# Editing a minibinder against an Hpt domain-containing protein

The target is an Hpt domain-containing protein from Oligoflexus, possibly a single domain of it: MNAPAFDLNPLLEAVSGDRETMSQVISIFISSTRADVDALRDAIAKNDSKAVKSTAHHLKGSLLEMNAKALVTLALKLEQLGAAQQLAEAYPLWQELDVKLRSLVAVLNETEYRRTA

The starting design is a 94-residue minibinder: SEDIEGMTLEEAKAFLAELEKEKKRQQEYFKRKIEKANEGTADLLKNADPANREILRERLAQAFQYVREAREPQRKINKKIRQARRVIRRLEKQ

The two are predicted to dock like this:
Amino acid sequence: MNAPAFDLNPLLEAVSGDRETMSQVISIFISSTRADVDALRDAIAKNDSKAVKSTAHHLKGSLLEMNAKALVTLALKLEQLGAAQQLAEAYPLWQELDVKLRSLVAVLNETEYRRTA
Amino acid sequence: SEDIEGMTLEEAKAFLAELEKEKKRQQEYFKRKIEKANEGTADLLKNADPANREILRERLAQAFQYVREAREPQRKINKKIRQARRVIRRLEKQ
């Protein structure tokens, strides 16, 4: 039940510590990654290897920007399964990704950037 | 030229004030761009339409791109601000 590690410092440095801007970037990240993880589930259910590959690739890029390495690893594995057309093994990886993303989002919502003054 | 080390106290203070104005202007610009990218994103997620997912992906990519583009200009101006402040401190002690 441990939340995955992440690092917001590169983003914070780029916006010179502007909390409102950080809050808005985090909001977009939460919405986009939730949609990607749900789209991954749908693609796996439809046996759509191309959609699994492309969606996992995009999700991986988003997670890299947040330095969420455990989630990046899972997204990479799903991308590789999509590229290899081996989706029979995908759902357990998706389940782990979904759990870890929900944990990450919970932690992000507890940061000072998501708690209004 | 930006030879801050050779400025008089009055010149360095004026230069610092201009740097701080430019820094704030850069921050307001990026803040506005991120605000626009974030408009309506929560509502897009409520609808499972595949087009809404693509819009969310584009908005996140755009937001990260804006943040990356802000990094170098902010680093440069912060460096100049630190230098101007050092010069001012040196001259005020004379």

The site is mostly helical. On the target, nonpolar Leu11, Val15, Val25, Ile28 and Phe29 are accompanied by polar Gln24, acidic Glu20, Asp36 and Glu65, and a loop carrying Ser16 and Asp18. The binder meets them mainly with helices 1 and 3.

Every structure and binding effect here is computed, not measured. Each trial edits the best design so far, called the template, and is compared with it.

## Trial 1: K23E/R57F

The K23E/R57F form is predicted to grip the target less tightly. In binder helix 3, Arg57 forms a salt bridge with target Asp36 and a hydrogen bond to target Thr55. Phenylalanine can make neither, and keeps only the packing on target His58. This may explain the loss, although binder position 23 also gives up a faint contact with target Ser16. The starting design remains the template.

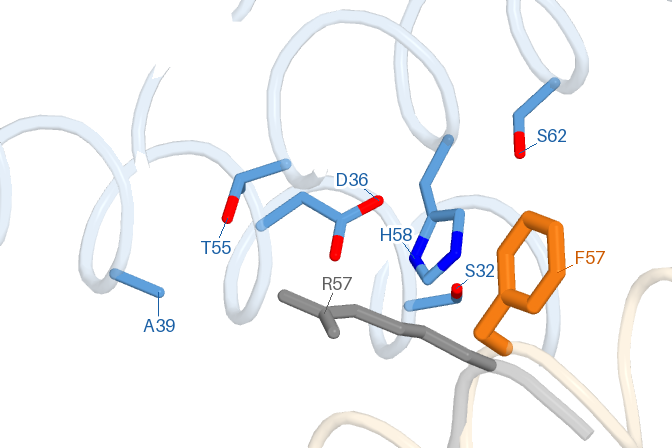
R57F near target Asp36, Thr55 and His58, with the old side chain gray, the new one orange and target residues blue. These views use one predicted model apiece and draw its polar contacts as dashes; the text goes by what most predictions agree on, which may be fewer bonds.

## Trial 2: L56E

The L56E variant is judged better in predicted binding. Leu56, in binder helix 3, lies against target Ser31 and Ser32, whereas glutamate finds no lasting partner. The binder shifts, bringing its Gln27 to target Ser16 and its Phe30 onto target Ala14 and Val15. The gain probably comes from this repositioning. L56E enters the template.

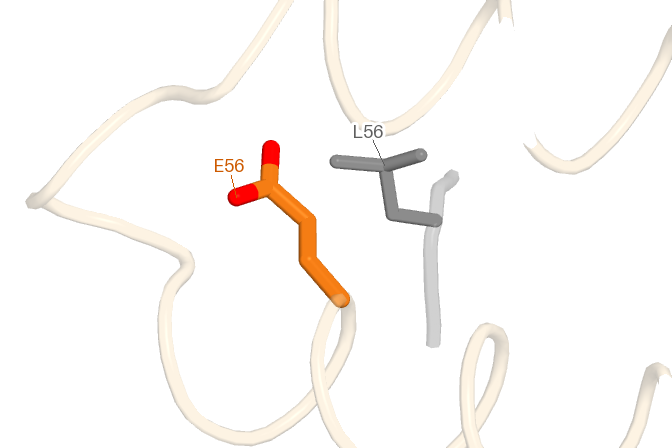
L56E, with the old binder laid onto the new pose and no target residue near enough to draw.

## Trial 3: K31L/A61S

Per the model, K31L/A61S probably lowers affinity greatly. In the template, binder Lys31 of helix 1 pairs with target Asp18, while binder Ala61 only grazes the site. Leucine cannot maintain that charge pair, but the variant has no reliable modelled placement, so the cause is uncertain. Both edits are dropped.

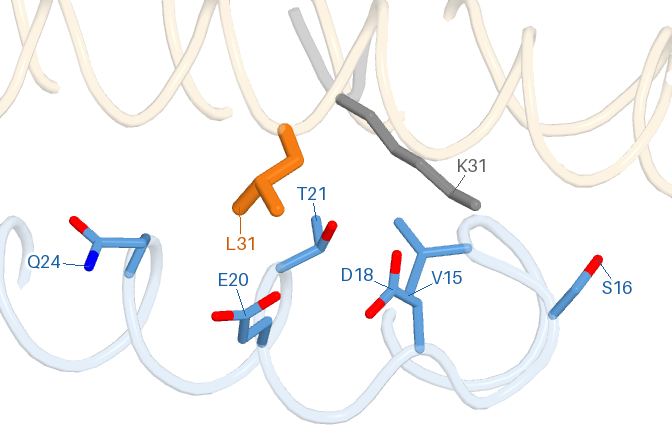
K31L near target Val15, Asp18 and Thr21.

## Trial 4: L45A/E56L

The binder is altered by L45A/E56L, and its predicted grip tightens. The pose shifts again: binder Leu56 returns to target Ser31 and Ser32, and Ala45 in binder helix 2 settles against target Ser31. Binder Lys31 now pairs with target Glu20.

Both edits are kept. The new template differs from the start only by L45A, so alanine is favored over leucine here, perhaps because it allows a closer approach.

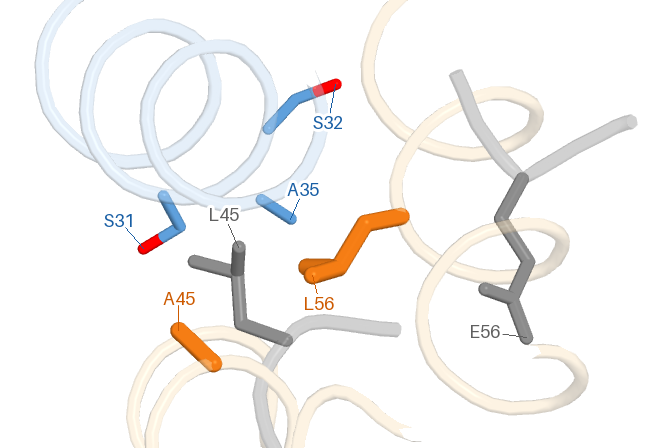
E56L and L45A near target Ser31, Ser32 and Ala35, with the old binder laid onto the new pose.

## Trial 5: N38D/A48S/R53L/F64L

Compared with the template, N38D/A48S/R53L/F64L shows a large predicted loss of affinity. The smaller leucine at binder position 64 no longer reaches target Leu11 and Val25. Binder Asp38 loses the hydrogen bond that asparagine makes to target Gln24, and binder Leu53 places a nonpolar group against target Asp36. Any of these could contribute, and the template stands.

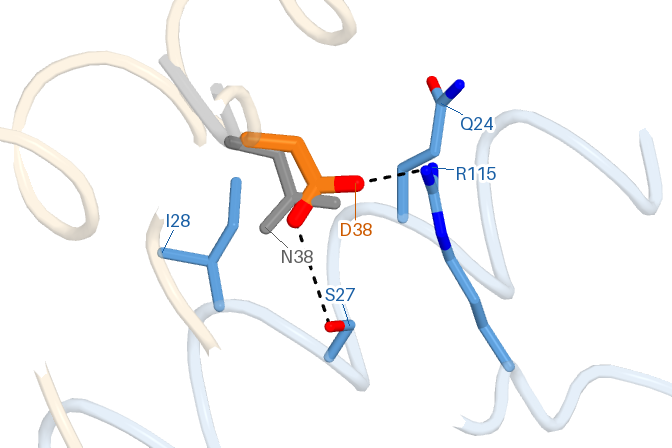
N38D near target Gln24, Ser27 and Ile28.

## Trial 6: K23Y/K31R/A48M/V67W

The predicted outcome of K23Y/K31R/A48M/V67W is a large loss. Like valine, tryptophan at position 67 of binder helix 3 touches target Leu11 and Val15, and it adds Ala14. However, binder Phe64 leaves target Leu11, and binder Gln74 loses its hydrogen bond to target Ser16. The bulky ring may crowd its neighbors, though it is not tested alone. Nothing is retained.

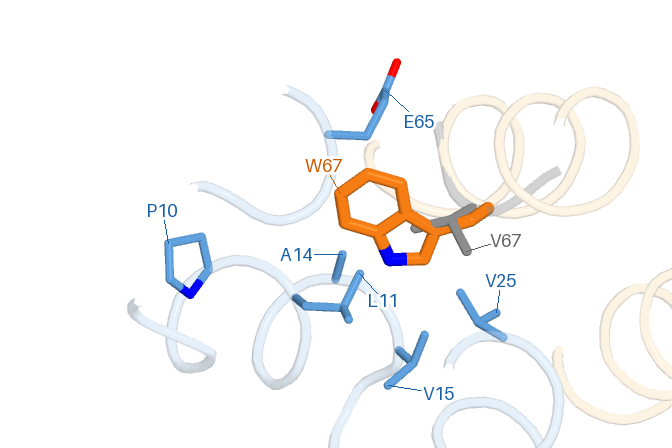
V67W near target Leu11, Ala14 and Val15.

## Trial 7: A70G/R71K/Q74R/N78D

The A70G/R71K/Q74R/N78D form is expected to hold the target far less tightly. Binder Arg74 adds a hydrogen bond to the backbone of target Glu13, but binder Asp78 loses asparagine's bond to target Ser16. Glycine at position 70 may also destabilize binder helix 3. The template is unchanged.

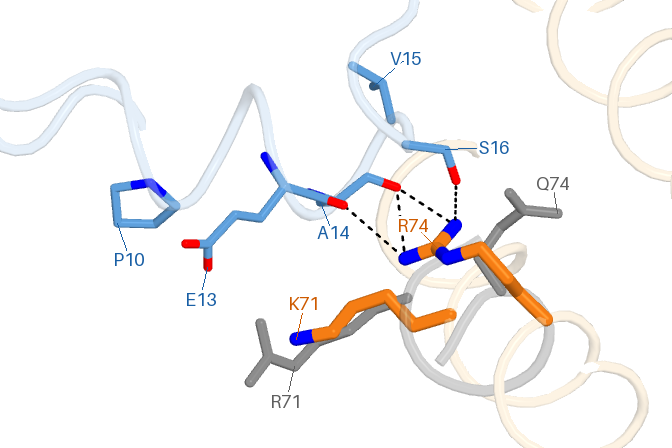
Q74R and R71K near target Glu13, Ala14 and Ser16.

## Trial 8: Q74L

The Q74L variant is judged far worse in predicted binding. In binder helix 3, a hydrogen bond to target Ser16 gives way to packing on target Ala14. Binder Phe64 and Val67 also slip off target Val25 and Val15, respectively. In this template, leucine seems to seat the helix less well, and it is not kept.

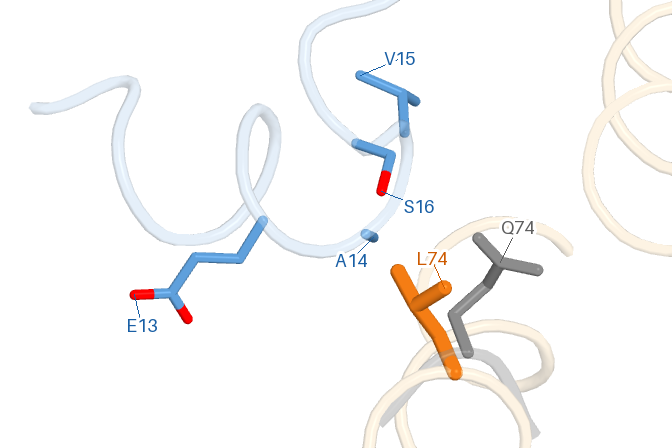
Q74L near target Ala14, Val15 and Ser16.

## Trial 9: I34Y/F64P

According to the model, I34Y/F64P probably lowers affinity sharply. Binder Ile34 and Phe64 both rest on target Val25 in the template, and the variant yields no dependable pose. Proline removes the aromatic ring and tends to break helices, while tyrosine may be too large at position 34. Both are discarded.

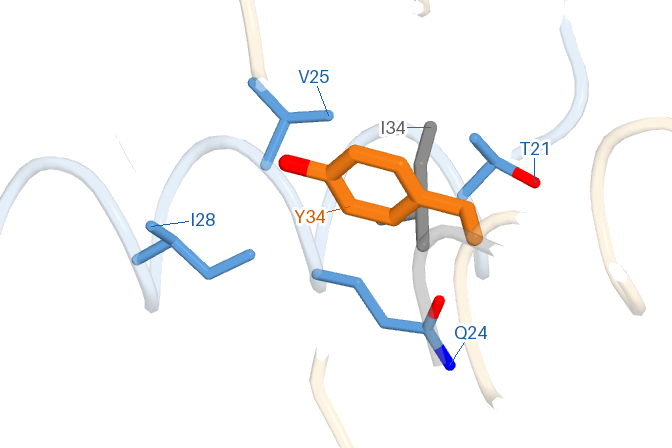
I34Y near target Gln24, Val25 and Ile28.

## Trial 10: A48S/L56Y

With A48S/L56Y, the predicted grip loosens greatly. The model cannot place this binder with confidence. Tyrosine may not fit where binder Leu56 meets target Ser31 and Ser32, but the serine in the binder's loop could also matter. The template stays.

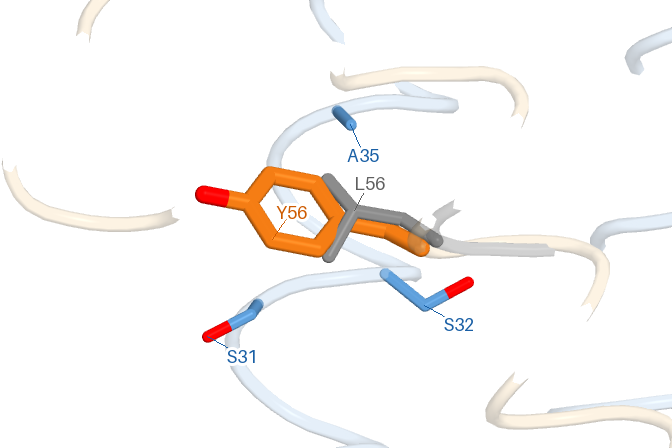
L56Y near target Ser31, Ser32 and Ala35.

## Trial 11: A63I/R71M

Relative to the template, A63I/R71M shows a large drop in computed affinity. In binder helix 3, the larger Ile63 reaches target Val25, and position 71 moves from target Ala14 to Pro10. The pose shifts, pulling binder Ile34 off target Gln24 and Val25 and breaking the salt bridge to target Glu20. Neither edit is kept.

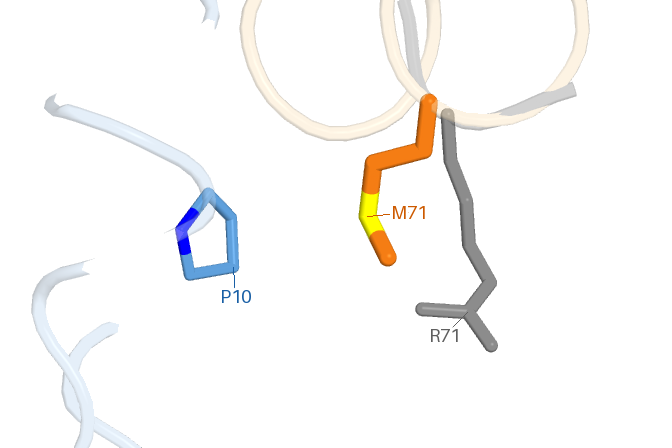
R71M near target Pro10, with the old binder laid onto the new pose.

## Trial 12: A63V/R71Q

The modelled outcome of A63V/R71Q is a large loss. Binder Val63 reaches target Val25, while binder Gln71 only brushes target Pro10. Binder Phe64 and Val67 lose target Leu11 and Val15, respectively. A branched residue at 63 may wedge the surfaces apart, but both trials of it also replace binder Arg71. The template stands.

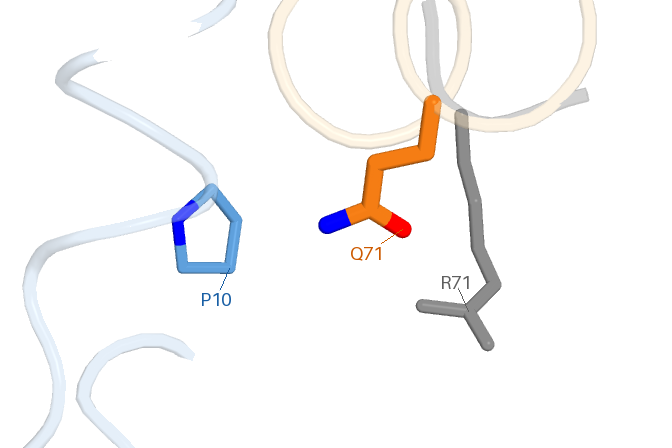
R71Q near target Pro10, with the old binder laid onto the new pose.

## Trial 13: K31R/A37M/A42E/Q74L

The K31R/A37M/A42E/Q74L form is predicted to grip more tightly. Binder Leu74 now lies on target Val15 and Ser16. Binder Lys23 gains a hydrogen bond to target Ser16, and binder Gln27 bonds to the backbone of target Val15 and Ser16. Binder Arg31 touches target Glu20 without a salt bridge, while binder Met37 and Glu42 remain peripheral.

Q74L alone was predicted to be very harmful, so context evidently matters, and no single edit can take the credit. All four enter the template.

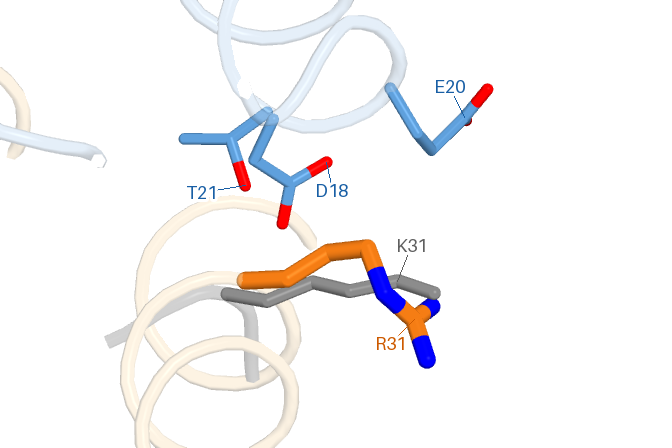
K31R near target Asp18, Glu20 and Thr21.

## Trial 14: E35S/M37L

The E35S/M37L variant is judged about equivalent in predicted binding. Serine removes a negative charge in binder helix 1 near target Glu20 and still touches target Gln24. Leucine, like methionine, only grazes target Ile28. Relieving the apparent repulsion brings no clear benefit, and the template is retained.

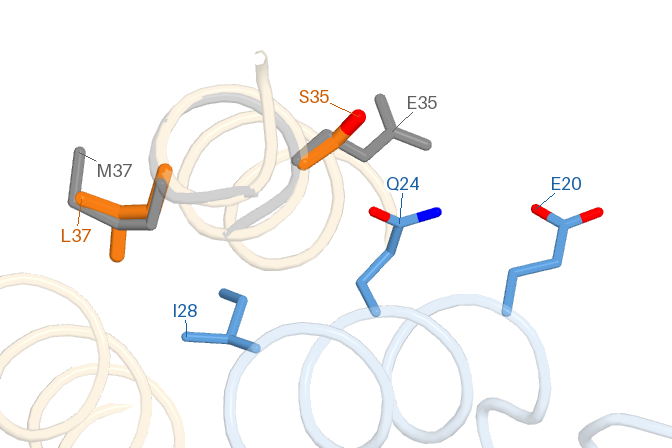
E35S and M37L near target Glu20, Gln24 and Ile28.

## Trial 15: K23N

Per the model, K23N probably lowers affinity. Asparagine appears too short to reach target Ser16 from binder helix 1, and binder Gln27 also loses its bonds to the target backbone. This single edit suggests that Lys23 supports the surrounding hydrogen bonds. Lysine stays.

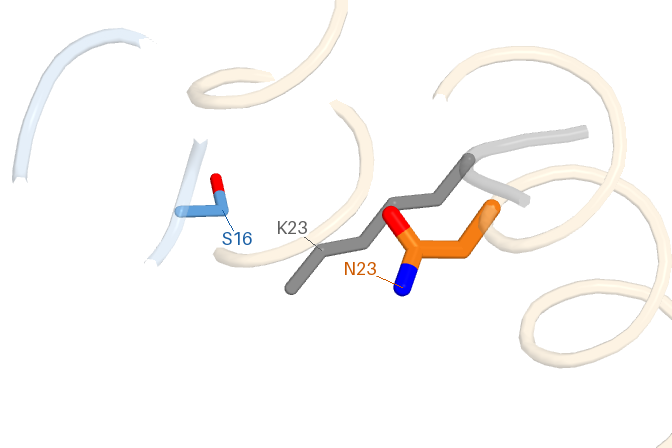
K23N near target Ser16.

## Trial 16: K23Q/N38Y

The binder is altered by K23Q/N38Y, and its expected grip loosens markedly. Binder Gln23 also fails to hold target Ser16. Binder Tyr38 lies against target Gln24 and Ser27 but loses asparagine's hydrogen bonds to them, and binder Leu74 leaves target Val15 and Ser16. The added bulk apparently cannot replace these contacts, and both edits are dropped.

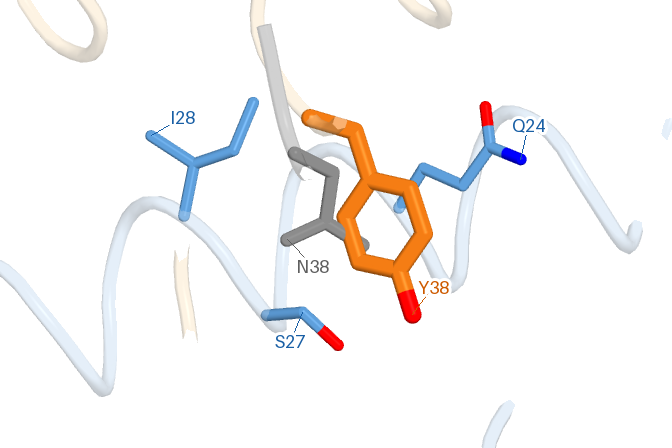
N38Y near target Gln24, Ser27 and Ile28.

## Trial 17: R57Y/R71M

Against the template, R57Y/R71M shows a large predicted loss of affinity. Binder Tyr57 gives up the salt bridge to target Asp36 and moves to target Ala35 and Asp38. Binder Met71 leaves target Ala14 for Leu11 and Glu65 as the pose shifts. Losing the charge pair is a plausible cause, as in trial 1, though again it is not isolated. Both arginines stay.

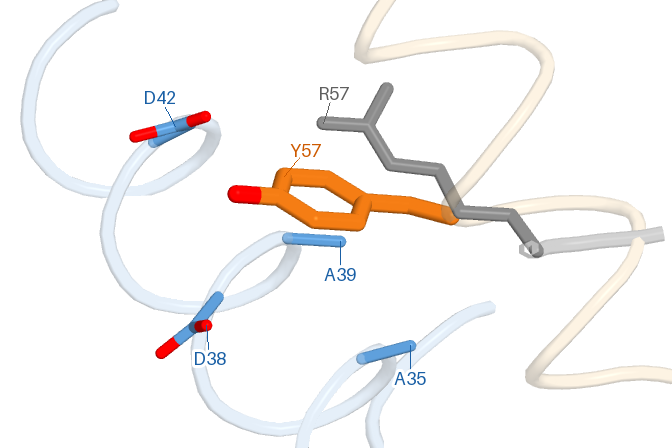
R57Y near target Ala35 and Asp38, with the old binder laid onto the new pose.

## Trial 18: Q27L/M37W/L60M/L74I

The computed outcome of Q27L/M37W/L60M/L74I is a large loss. The side chain of binder Leu27 cannot hydrogen-bond to the target backbone, and binder Ile74 moves from target Val15 and Ser16 to Ala14. Binder Met60 keeps leucine's contacts and Trp37 stays peripheral, so the weakened hold around target Ser16 seems the likelier cause. None is kept.

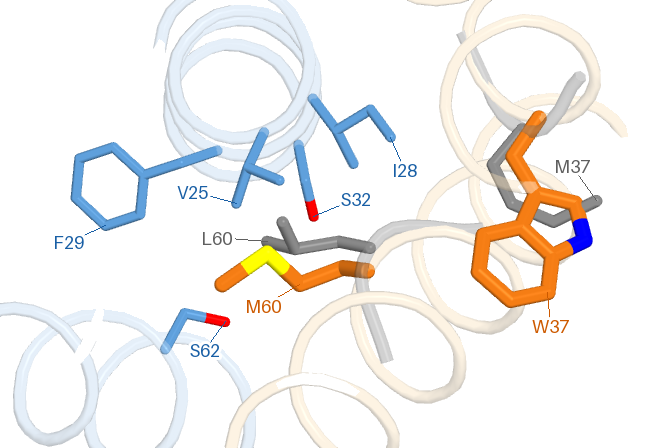
L60M and M37W near target Ile28, Phe29 and Ser32.

## The final design

The best design, from trial 13, carries K31R/A37M/A42E/L45A/Q74L. It is predicted to bind far better than the start, with a confidently modelled interface.

Final sequence: SEDIEGMTLEEAKAFLAELEKEKKRQQEYFRRKIEKMNEGTEDLAKNADPANREILRERLAQAFQYVREAREPLRKINKKIRQARRVIRRLEKQ

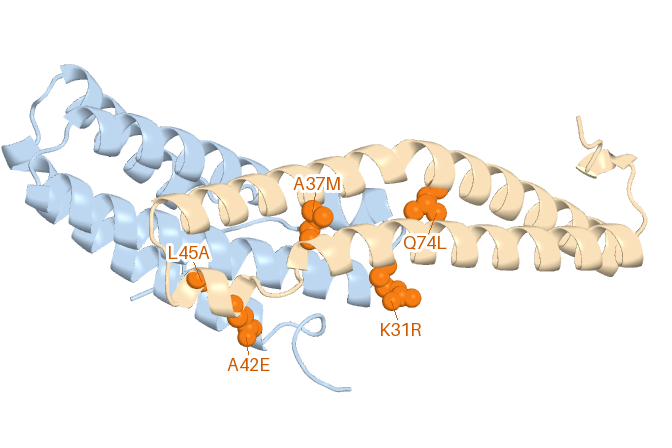
The final complex, with the target pale blue, the binder pale orange and side chains that differ from the start as orange spheres.

## What this target wants from a binder

The predictions favor a nonpolar center: binder Ile34, Leu60, Phe64 and Val67 covering target Leu11, Val15, Val25, Ile28 and Phe29. Nearby, they favor a small residue at binder position 45, with Leu56 against target Ser31 and Ser32.

Around this center, they favor hydrogen-bonding side chains: binder Lys23, Gln27 and Asn78 at target Val15 and Ser16, and binder Asn38 at target Gln24 and Ser27. Binder Arg57 and Arg68 supply positive partners for target Asp36 and Glu65, and binder Arg71 rests on target Ala14. Leucine at binder position 74 is favored only alongside its companion edits.

The predictions disfavor shortening binder Lys23. With less certainty, since these edits come in groups, they also disfavor replacing binder Arg57, Phe64 or Arg71, enlarging positions 34, 38, 56, 63 or 67, and placing proline or glycine in helix 3.